# Nanobody design against a SAM-dependent methyltransferase

The target is a SAM-dependent methyltransferase from Pseudomonadota.

Target sequence: METARAEAARRGLGNLDVRRGSAETLPCPDAAFDLVVTRHSAHHWHDVATGLREARRVLKPGGLAVIMDVVTPGSALLDTWLQSLELLRDPSHVRNYSVEEWRKMLAVAGFGPVTTSRFRLRLEFSSWIRRMNTPEVHVQAIRSLQGRAGAEIVRHFEMEADGSFTLDTMLMAAEG

Starting nanobody sequence: EVQLVESGGGLVQAGGSLRLSCVASGINYGLLFMAWYRQPPGNERDWVATIVLRVTFYADSVKGRFTVSRDNAKNTLYLQMNSLEPEDTATYYCWDEIEDIWGQGTLVTVSS

Co-folded model of the target and the binder:
């Protein structure tokens, strides 16, 4: 089971309190934090709805939740491509969600208005593989898929000859 | 390549003021989620202030005396420090939460 992480940060009364734990069961009391931050971990959550409800629970009324993660593009082709590579690279991968899916999940969890910022992130292939200690058979599978990628995939992910590519990330700030 | 460079530190008498700057290069999205930390001599790095979008948060020890702000046209994060106390003596660092990078630091010494 992959360890899902969420960091609940900082009361507005001047204390920074970073806590680590399973996103679905944070070891923190209700309404304890002014700011809750999750960085690059939500795509490992087995139950995103529960994780978001936990983030809402520990957040003070009027507090801010910030989610930063890789997002899937809206098209089914690009989505399928991204998920396939991510799973081969890291077997603990669950799902990269789209911005629209995040908005819906946040609304269902009871968060208020959401501000969204989107970014492009270039990943250098060898370091990307090394960081997760990806098995060689999976590395070969990734390279095989990259070698057969159609023009739309190559263009969107700005694929390079060495396997390096560029994907989409976001920052979403949701009021509690 | 994102880099952060702090400046504006120096020696100041208690009760005085300084404004620190953190200039970012290689950023195309502004300074959306930034923080200031400080490391007093011989001690651990302590959080000072955070700015995310338009919302700011401060440590109790600096609330009312320090103000974090940014100027996206200049890619610069500021920390205005007023009513300085000897306990504010530290190396001050800026941190970009999105990129997870730190600046090199700028030393502030507050003498009594």
């Amino acid at each position: 089971m992959e360890t899902a992480r969420a960091e609940a940060a900082r009361r507005g009364l001047g204390n920074l309190d970073v806590r680590r734990g399973s996103a679905e069961t944070l070891p923190c009391p209700d309404a304890a934090f002014d700011l809750v931050v999750t960085r690059h971990s939500a795509h490992h959550w087995h139950d995103v709805a529960t994780g978001l409800r936990e983030a809402r629970r520990v957040l003070k009324p009027g507090g801010l939740a910030v989610i930063m993660d890789v997002v899937t593009p809206g098209s089914a082709l690009l989505d399928t491509w991204l998920q396939s590579l991510e799973l081969l690279r890291d077997p603990s991968h669950v799902r990269n969600y789209s911005v629209e899916e995040w908005r819906k999940m946040l609304a269902v969890a009871g968060f208020g208005p959401v501000t969204t910022s989107r970014f492009r992130l270039r990943l250098e292939f060898s370091s990307w593989i090394r960081r997760m200690n990806t098995p060689e058979v999976h590395v070969q599978a990734i390279r095989s898929l990259q070698g057969r990628a159609g023009a739309e995939i190559v263009r969107h992910f700005e694929m390079e000859a060495d396997g390096s590519f560029t994907l989409d990330t976001m920052l979403m700030a949701a009021e509690g | 390549e994102v880099q952060l460079v702090e400046s504006g530190g120096g020696l100041v008498q208690a009760g005085g003021s300084l404004r620190l700057s953190c200039v970012a290069s290689g950023i195309n999205y502004g300074l959306l989620f930034m923080a200031w930390y400080r490391q007093p001599p011989g001690n651990e790095r302590d959080w000072v202030a955070t700015i995310v979008l338009r919302v700011t948060f401060y440590a109790d020890s600096v609330k009312g005396r320090f103000t974090v702000s940014r100027d996206n046209a200049k890619n610069t994060l500021y920390l205005q420090m007023n009513s300085l106390e000897p306990e504010d003596t530290a190396t001050y660092y800026c941190w970009d939460e999105i990129e997870d990078i730190w600046g090199q630091g700028t030393l502030v010494t507050v003498s009594s």

All structures here are computer models, and every effect on binding is predicted from them rather than measured.

1. The nanobody replacements Y29V in CDR1 and D100N in CDR3 leave predicted binding about the same. The small valine still meets target F119, as the tyrosine does, and N100 rests against target R39, which D100 only grazes. The pose shifts, and nanobody W47 leaves target G14. The starting design remains the reference, the best design so far, on which each new mutant is built.

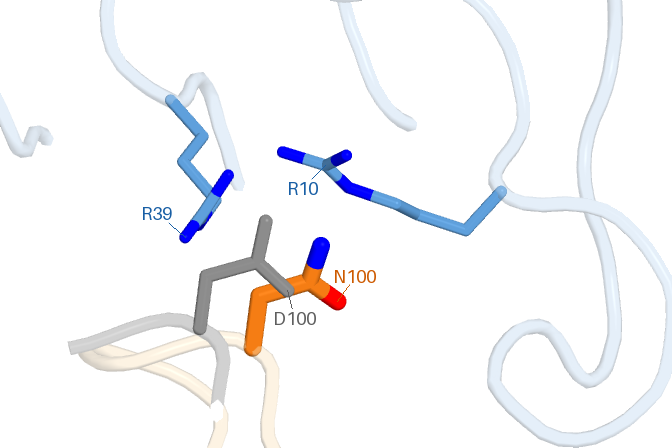
D100N beside target R10 and R39, with the old side chain in gray, the new one in orange and target residues in blue. These views use one predicted model apiece and draw its polar contacts as dashes; the discussion ignores those that don't recur across predictions.

2. V52W, in CDR2, is predicted to diminish binding severely. The valine lightly touches target L64 and V66, whereas the tryptophan mutant cannot be placed on the target with any confidence. The large indole may simply not fit against these strand residues, though without a reliable pose that is only an inference.

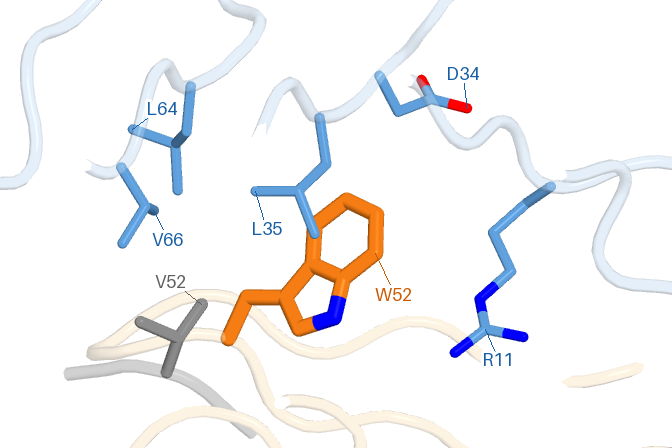
V52W with target D34, L35, L64 and V66.

3. The CDR3 replacement E99R is predicted to boost binding, and this mutant becomes the reference. Both side chains only brush target R39, and nanobody W47 loses its contact with target G14, so the contacts do not explain the gain. Reversing one charge in an acidic loop might help its neighbors settle against the target.

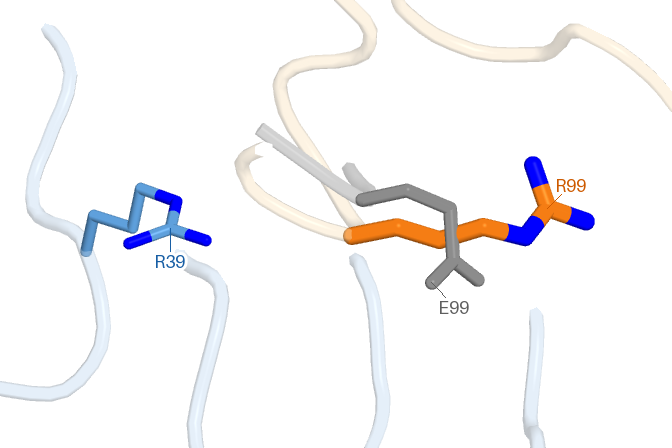
E99R near target R39.

4. Combining F33L in CDR1 with the reversion R99E in CDR3 greatly diminishes predicted binding. F33 spans a hydrophobic patch of target V37, V66, M68 and L171, of which leucine reaches only M68. E99 makes no lasting contact, the pose shifts, and nanobody I98 leaves target L171. Losing the broad ring is a plausible cause, but this mutant also undoes the previous gain, so the two effects cannot be separated.

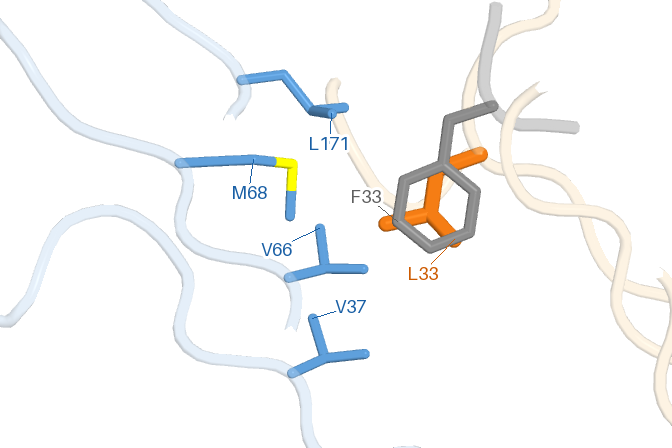
F33L with target V37, V66, M68 and L171.

5. Together, L53F in CDR2 and D100E in CDR3 are predicted to boost binding, and both join E99R in the reference. Where leucine touches only target T115, phenylalanine lies across T115, T116, S117, L171 and A173. Nanobody D100 already forms a salt bridge to target R39 in the E99R background, and glutamate keeps it. As the pose shifts, nanobody L32 reaches target L171 and nanobody V52 reaches target V66. The ring's wider coverage of the strands seems the likelier source of the gain, although this pair does not isolate it.

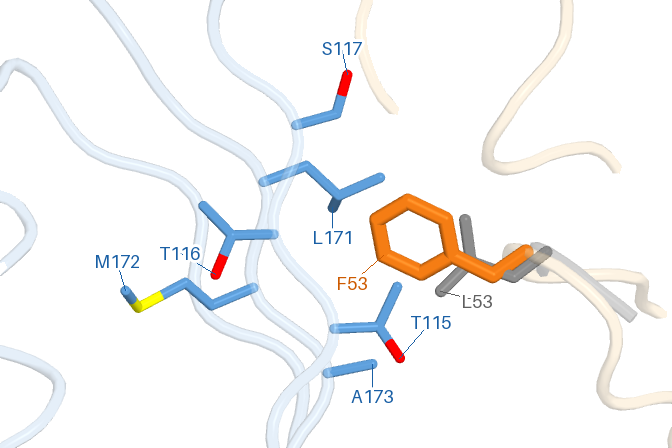
L53F with target T115, T116, S117, L171 and A173.

6. A mutant carrying T50L and F57G, both in CDR2, is predicted to diminish binding sharply. F57 sits against target D34, L35 and L64, and glycine, having no side chain, keeps none of these contacts. L50 picks up target L35, which the threonine does not steadily touch, but the pose moves and nanobody F53 loses target T116. A nearby leucine apparently cannot stand in for the ring, though either replacement could contribute to the loss.

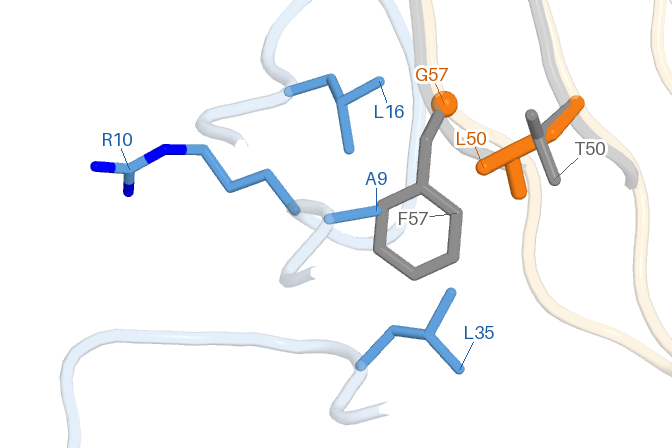
F57G and T50L with target A9, R10, L16 and L35, the old binder laid onto the new pose.

7. Predicted binding holds steady with N28T in CDR1 and F53Y in CDR2, and neither is kept. T28 gives up a faint contact with target R120. Y53 still covers target T115, L171 and A173, and it adds hydrogen bonds to S117 and to the backbone of S117 and L171. These bonds may only repay the cost of taking a hydroxyl out of water, which would leave the two aromatic rings about equally suitable.

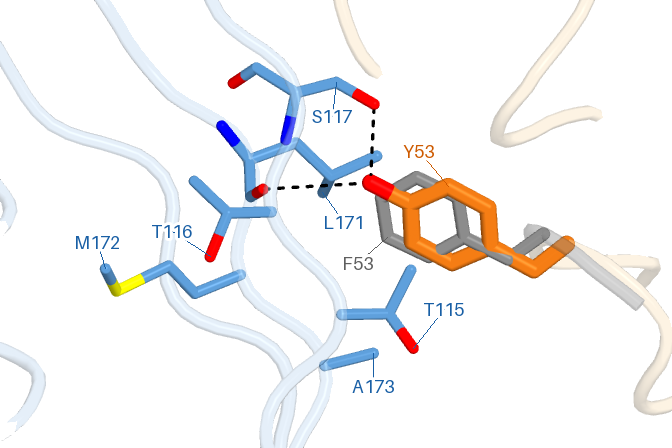
F53Y with target T115, S117, L171 and A173.

8. Y29F, in CDR1, makes no appreciable difference to predicted binding, so the reference stands. Either ring rests on target F119, and nanobody N28 gains a hydrogen bond to the backbone of target R120. The tyrosine hydroxyl appears dispensable, in keeping with the tolerance of valine in mutant 1.

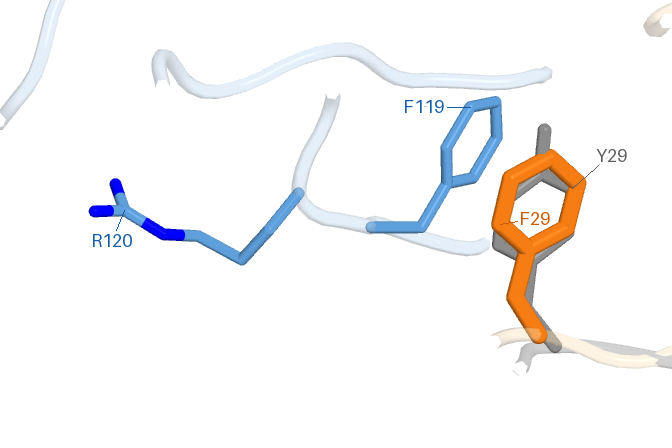
Y29F beside target F119 and R120.

9. V55Y, in CDR2, is predicted to boost binding and is carried into the reference. Tyrosine preserves the valine's contact with target L64 and extends to target E175, where it both packs and forms a hydrogen bond. Its neighbors engage more as well: nanobody F53 reaches target M172, and nanobody R54 gains a hydrogen bond to target T115 and a salt bridge to target E175. A ring with a polar tip seems well matched to a site where a hydrophobic residue borders an acidic one.

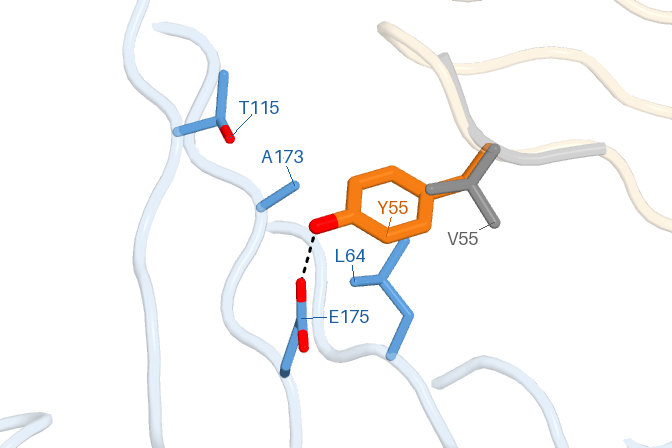
V55Y with target L64, T115, A173 and E175.

10. Pairing Y29W in CDR1 with E97D in CDR3 diminishes predicted binding. Tryptophan fails to hold the contact with target F119 that tyrosine, phenylalanine and valine all make. D97 retains both the backbone hydrogen bond and the salt bridge to target R39, while nanobody F53 slips off target M172. The contacts point toward the bulky tryptophan, but a cost from shortening the acid cannot be excluded.

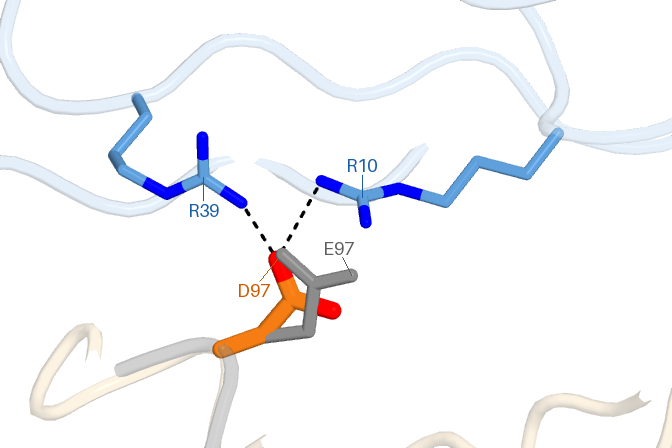
E97D near target R10 and R39.

11. With Y55L in CDR2, binding is predicted to diminish. Leucine touches target L35 and L64 but no longer reaches E175, and its side chain cannot form a hydrogen bond. The pose shifts, taking nanobody L32 and F33 away from target L171. Since both valine and leucine fall short of tyrosine, aliphatic contact with L64 seems to supply only part of what this site rewards.

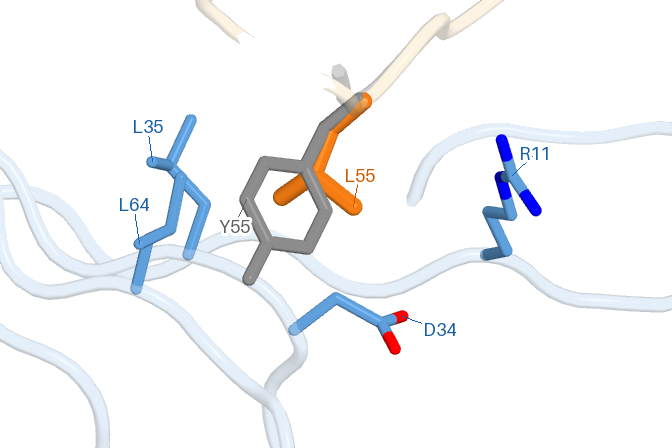
Y55L with target D34, L35 and L64, the old binder laid onto the new pose.

12. The CDR2 replacement F57Q is predicted to diminish binding greatly. Glutamine leaves the ring's site on target D34, L35 and L64 and merely skims G12, L13 and N15. In the shifted pose, nanobody L32, V52 and F53 each lose a contact, and new contacts elsewhere do not compensate. A flexible polar amide is probably a poor partner for the two target leucines.

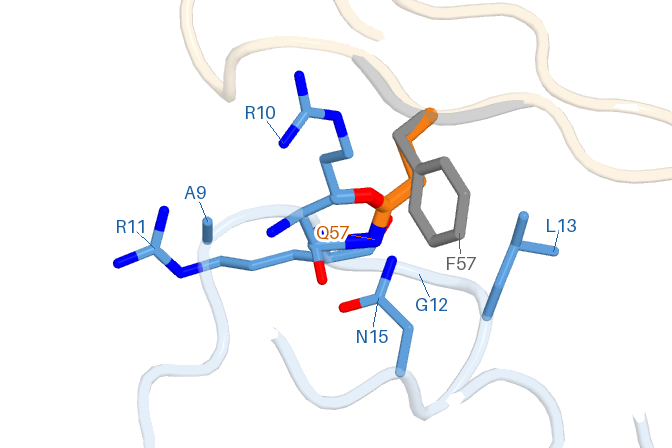
F57Q with target G12, L13 and N15, the old binder laid onto the new pose.

13. Making the reversion F53L in CDR2 along with E97M in CDR3 is predicted to diminish binding. Leucine holds target T115 and L171 but gives up T116, S117, M172 and A173. Methionine keeps the backbone hydrogen bond to target R39 but, being uncharged, loses the salt bridge. Either loss could matter, and the reduced coverage agrees with mutant 5 in suggesting that nanobody position 53 benefits from a ring.

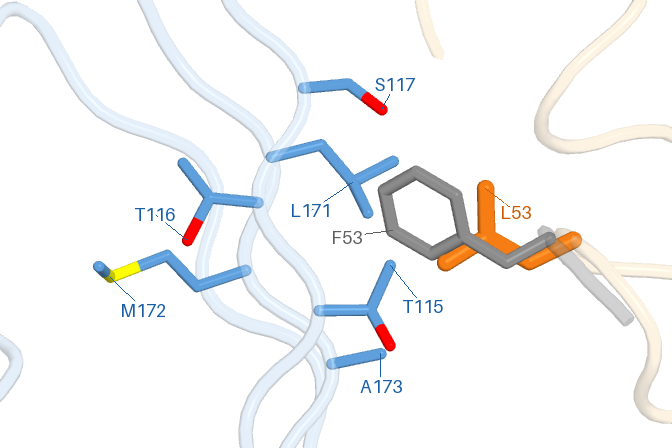
F53L with target T115, T116, S117, L171, M172 and A173.

14. F57G on its own, in CDR2, severely diminishes predicted binding. The contacts with target D34, L35 and L64 give way to a glancing touch on G14. The pose shifts, and nanobody F33 loses target V66 and L171. Removing this ring is therefore enough for a large loss without the T50L of mutant 6, and the effect on CDR1 suggests that F57 helps position the whole nanobody.

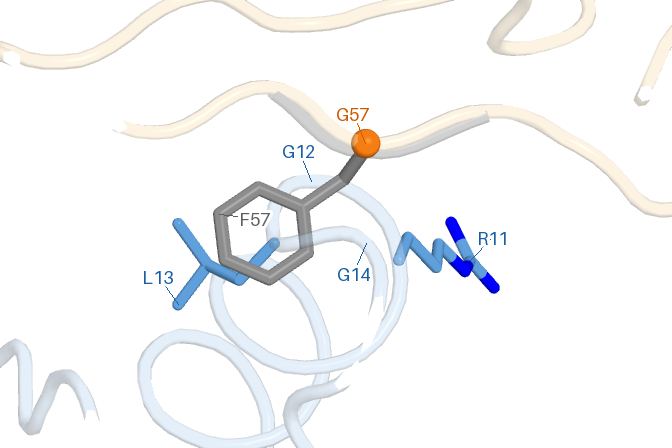
F57G with target R11, G12, L13 and G14, the old binder laid onto the new pose.

15. F57L, at the same CDR2 position, is predicted to diminish binding by a wide margin. The nanobody adopts a different pose, with leucine against target L16 instead of D34, L35 and L64. Hydrophobic character alone seems insufficient. Taken with glycine and glutamine, this result suggests that the site depends on the size and flat shape of phenylalanine.

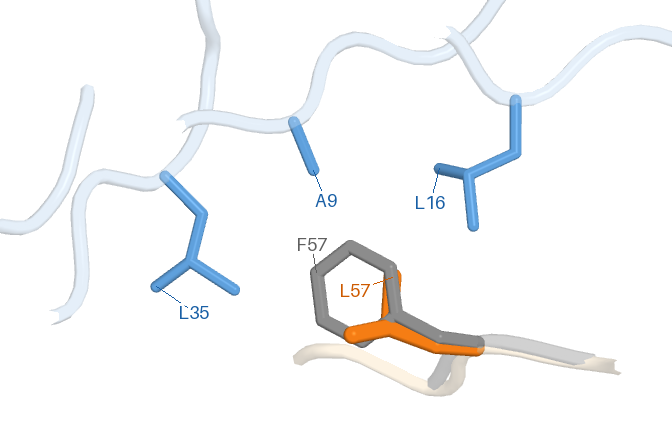
F57L with target A9, L16 and L35, the old binder laid onto the new pose.

16. R54H, in CDR2, leaves predicted binding essentially unchanged and is not adopted. Arginine makes a hydrogen bond to target T115 and a salt bridge to E175, whereas histidine only grazes T115. Nanobody V52 gains target L171 as nanobody F53 loses target M172. The arginine's polar bonds appear to add little net benefit, perhaps because water competes for them, so they are unlikely to explain the gain in mutant 9.

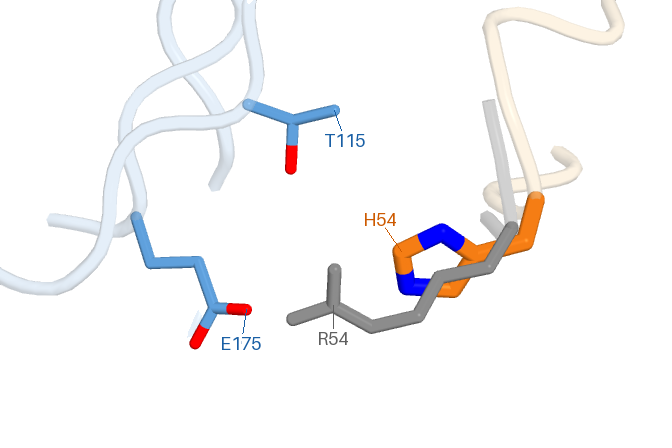
R54H beside target T115 and E175.

17. The CDR3 replacement E100W has a roughly neutral predicted effect on binding, and the reference is retained. Tryptophan lies against target R39 as glutamate does, but the salt bridges from nanobody positions 100 and 97 both disappear, and E97 comes close to the like-charged target E7. Nanobody I98 gains a backbone hydrogen bond to R39. That bond, along with contact between the indole and the arginine, may offset the lost charge pairing.

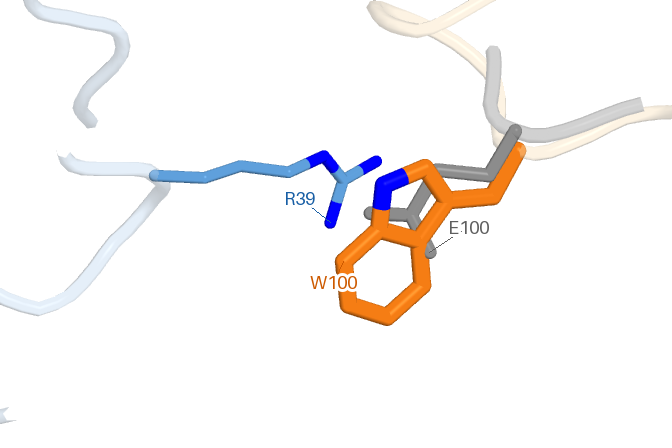
E100W beside target R39.

The best design overall is mutant 9, which carries L53F, V55Y, E99R and D100E. Together these replacements are predicted to boost binding greatly over the starting nanobody, and the interface is modelled with confidence.

Final sequence: EVQLVESGGGLVQAGGSLRLSCVASGINYGLLFMAWYRQPPGNERDWVATIVFRYTFYADSVKGRFTVSRDNAKNTLYLQMNSLEPEDTATYYCWDEIREIWGQGTLVTVSS

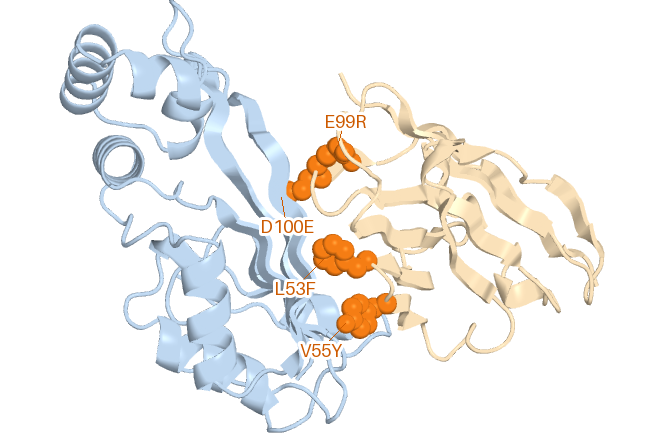
The final complex, with the target in pale blue, the nanobody in pale orange and the side chains that differ from the start as orange spheres.

The predictions favor a binder that lays aromatic side chains across the target's strands. Nanobody F57, on target D34, L35 and L64, has the clearest support, since every replacement tried there brings a large predicted loss. At position 55, tyrosine outperforms valine and leucine, probably because it spans target L64 and E175. Phenylalanine is favored at 33, over target V37, V66, M68 and L171, and phenylalanine or tyrosine at 53, around target T115, L171 and A173, although the evidence for both comes from paired replacements.

Around this core the models are more permissive. CDR3 meets target R39 through positions 97 and 100, with tryptophan serving about as well as glutamate at 100, and arginine is preferred to glutamate at 99 for reasons the contacts leave open. Position 54 accepts histidine, and position 29 reaches target F119 with tyrosine, phenylalanine or valine. The predictions argue against tryptophan at 52, possibly also at 29, and against exchanging the core rings for smaller side chains. An extra hydrogen bond or salt bridge does not reliably improve predicted binding, so aromatic coverage of the strands is the feature to preserve first.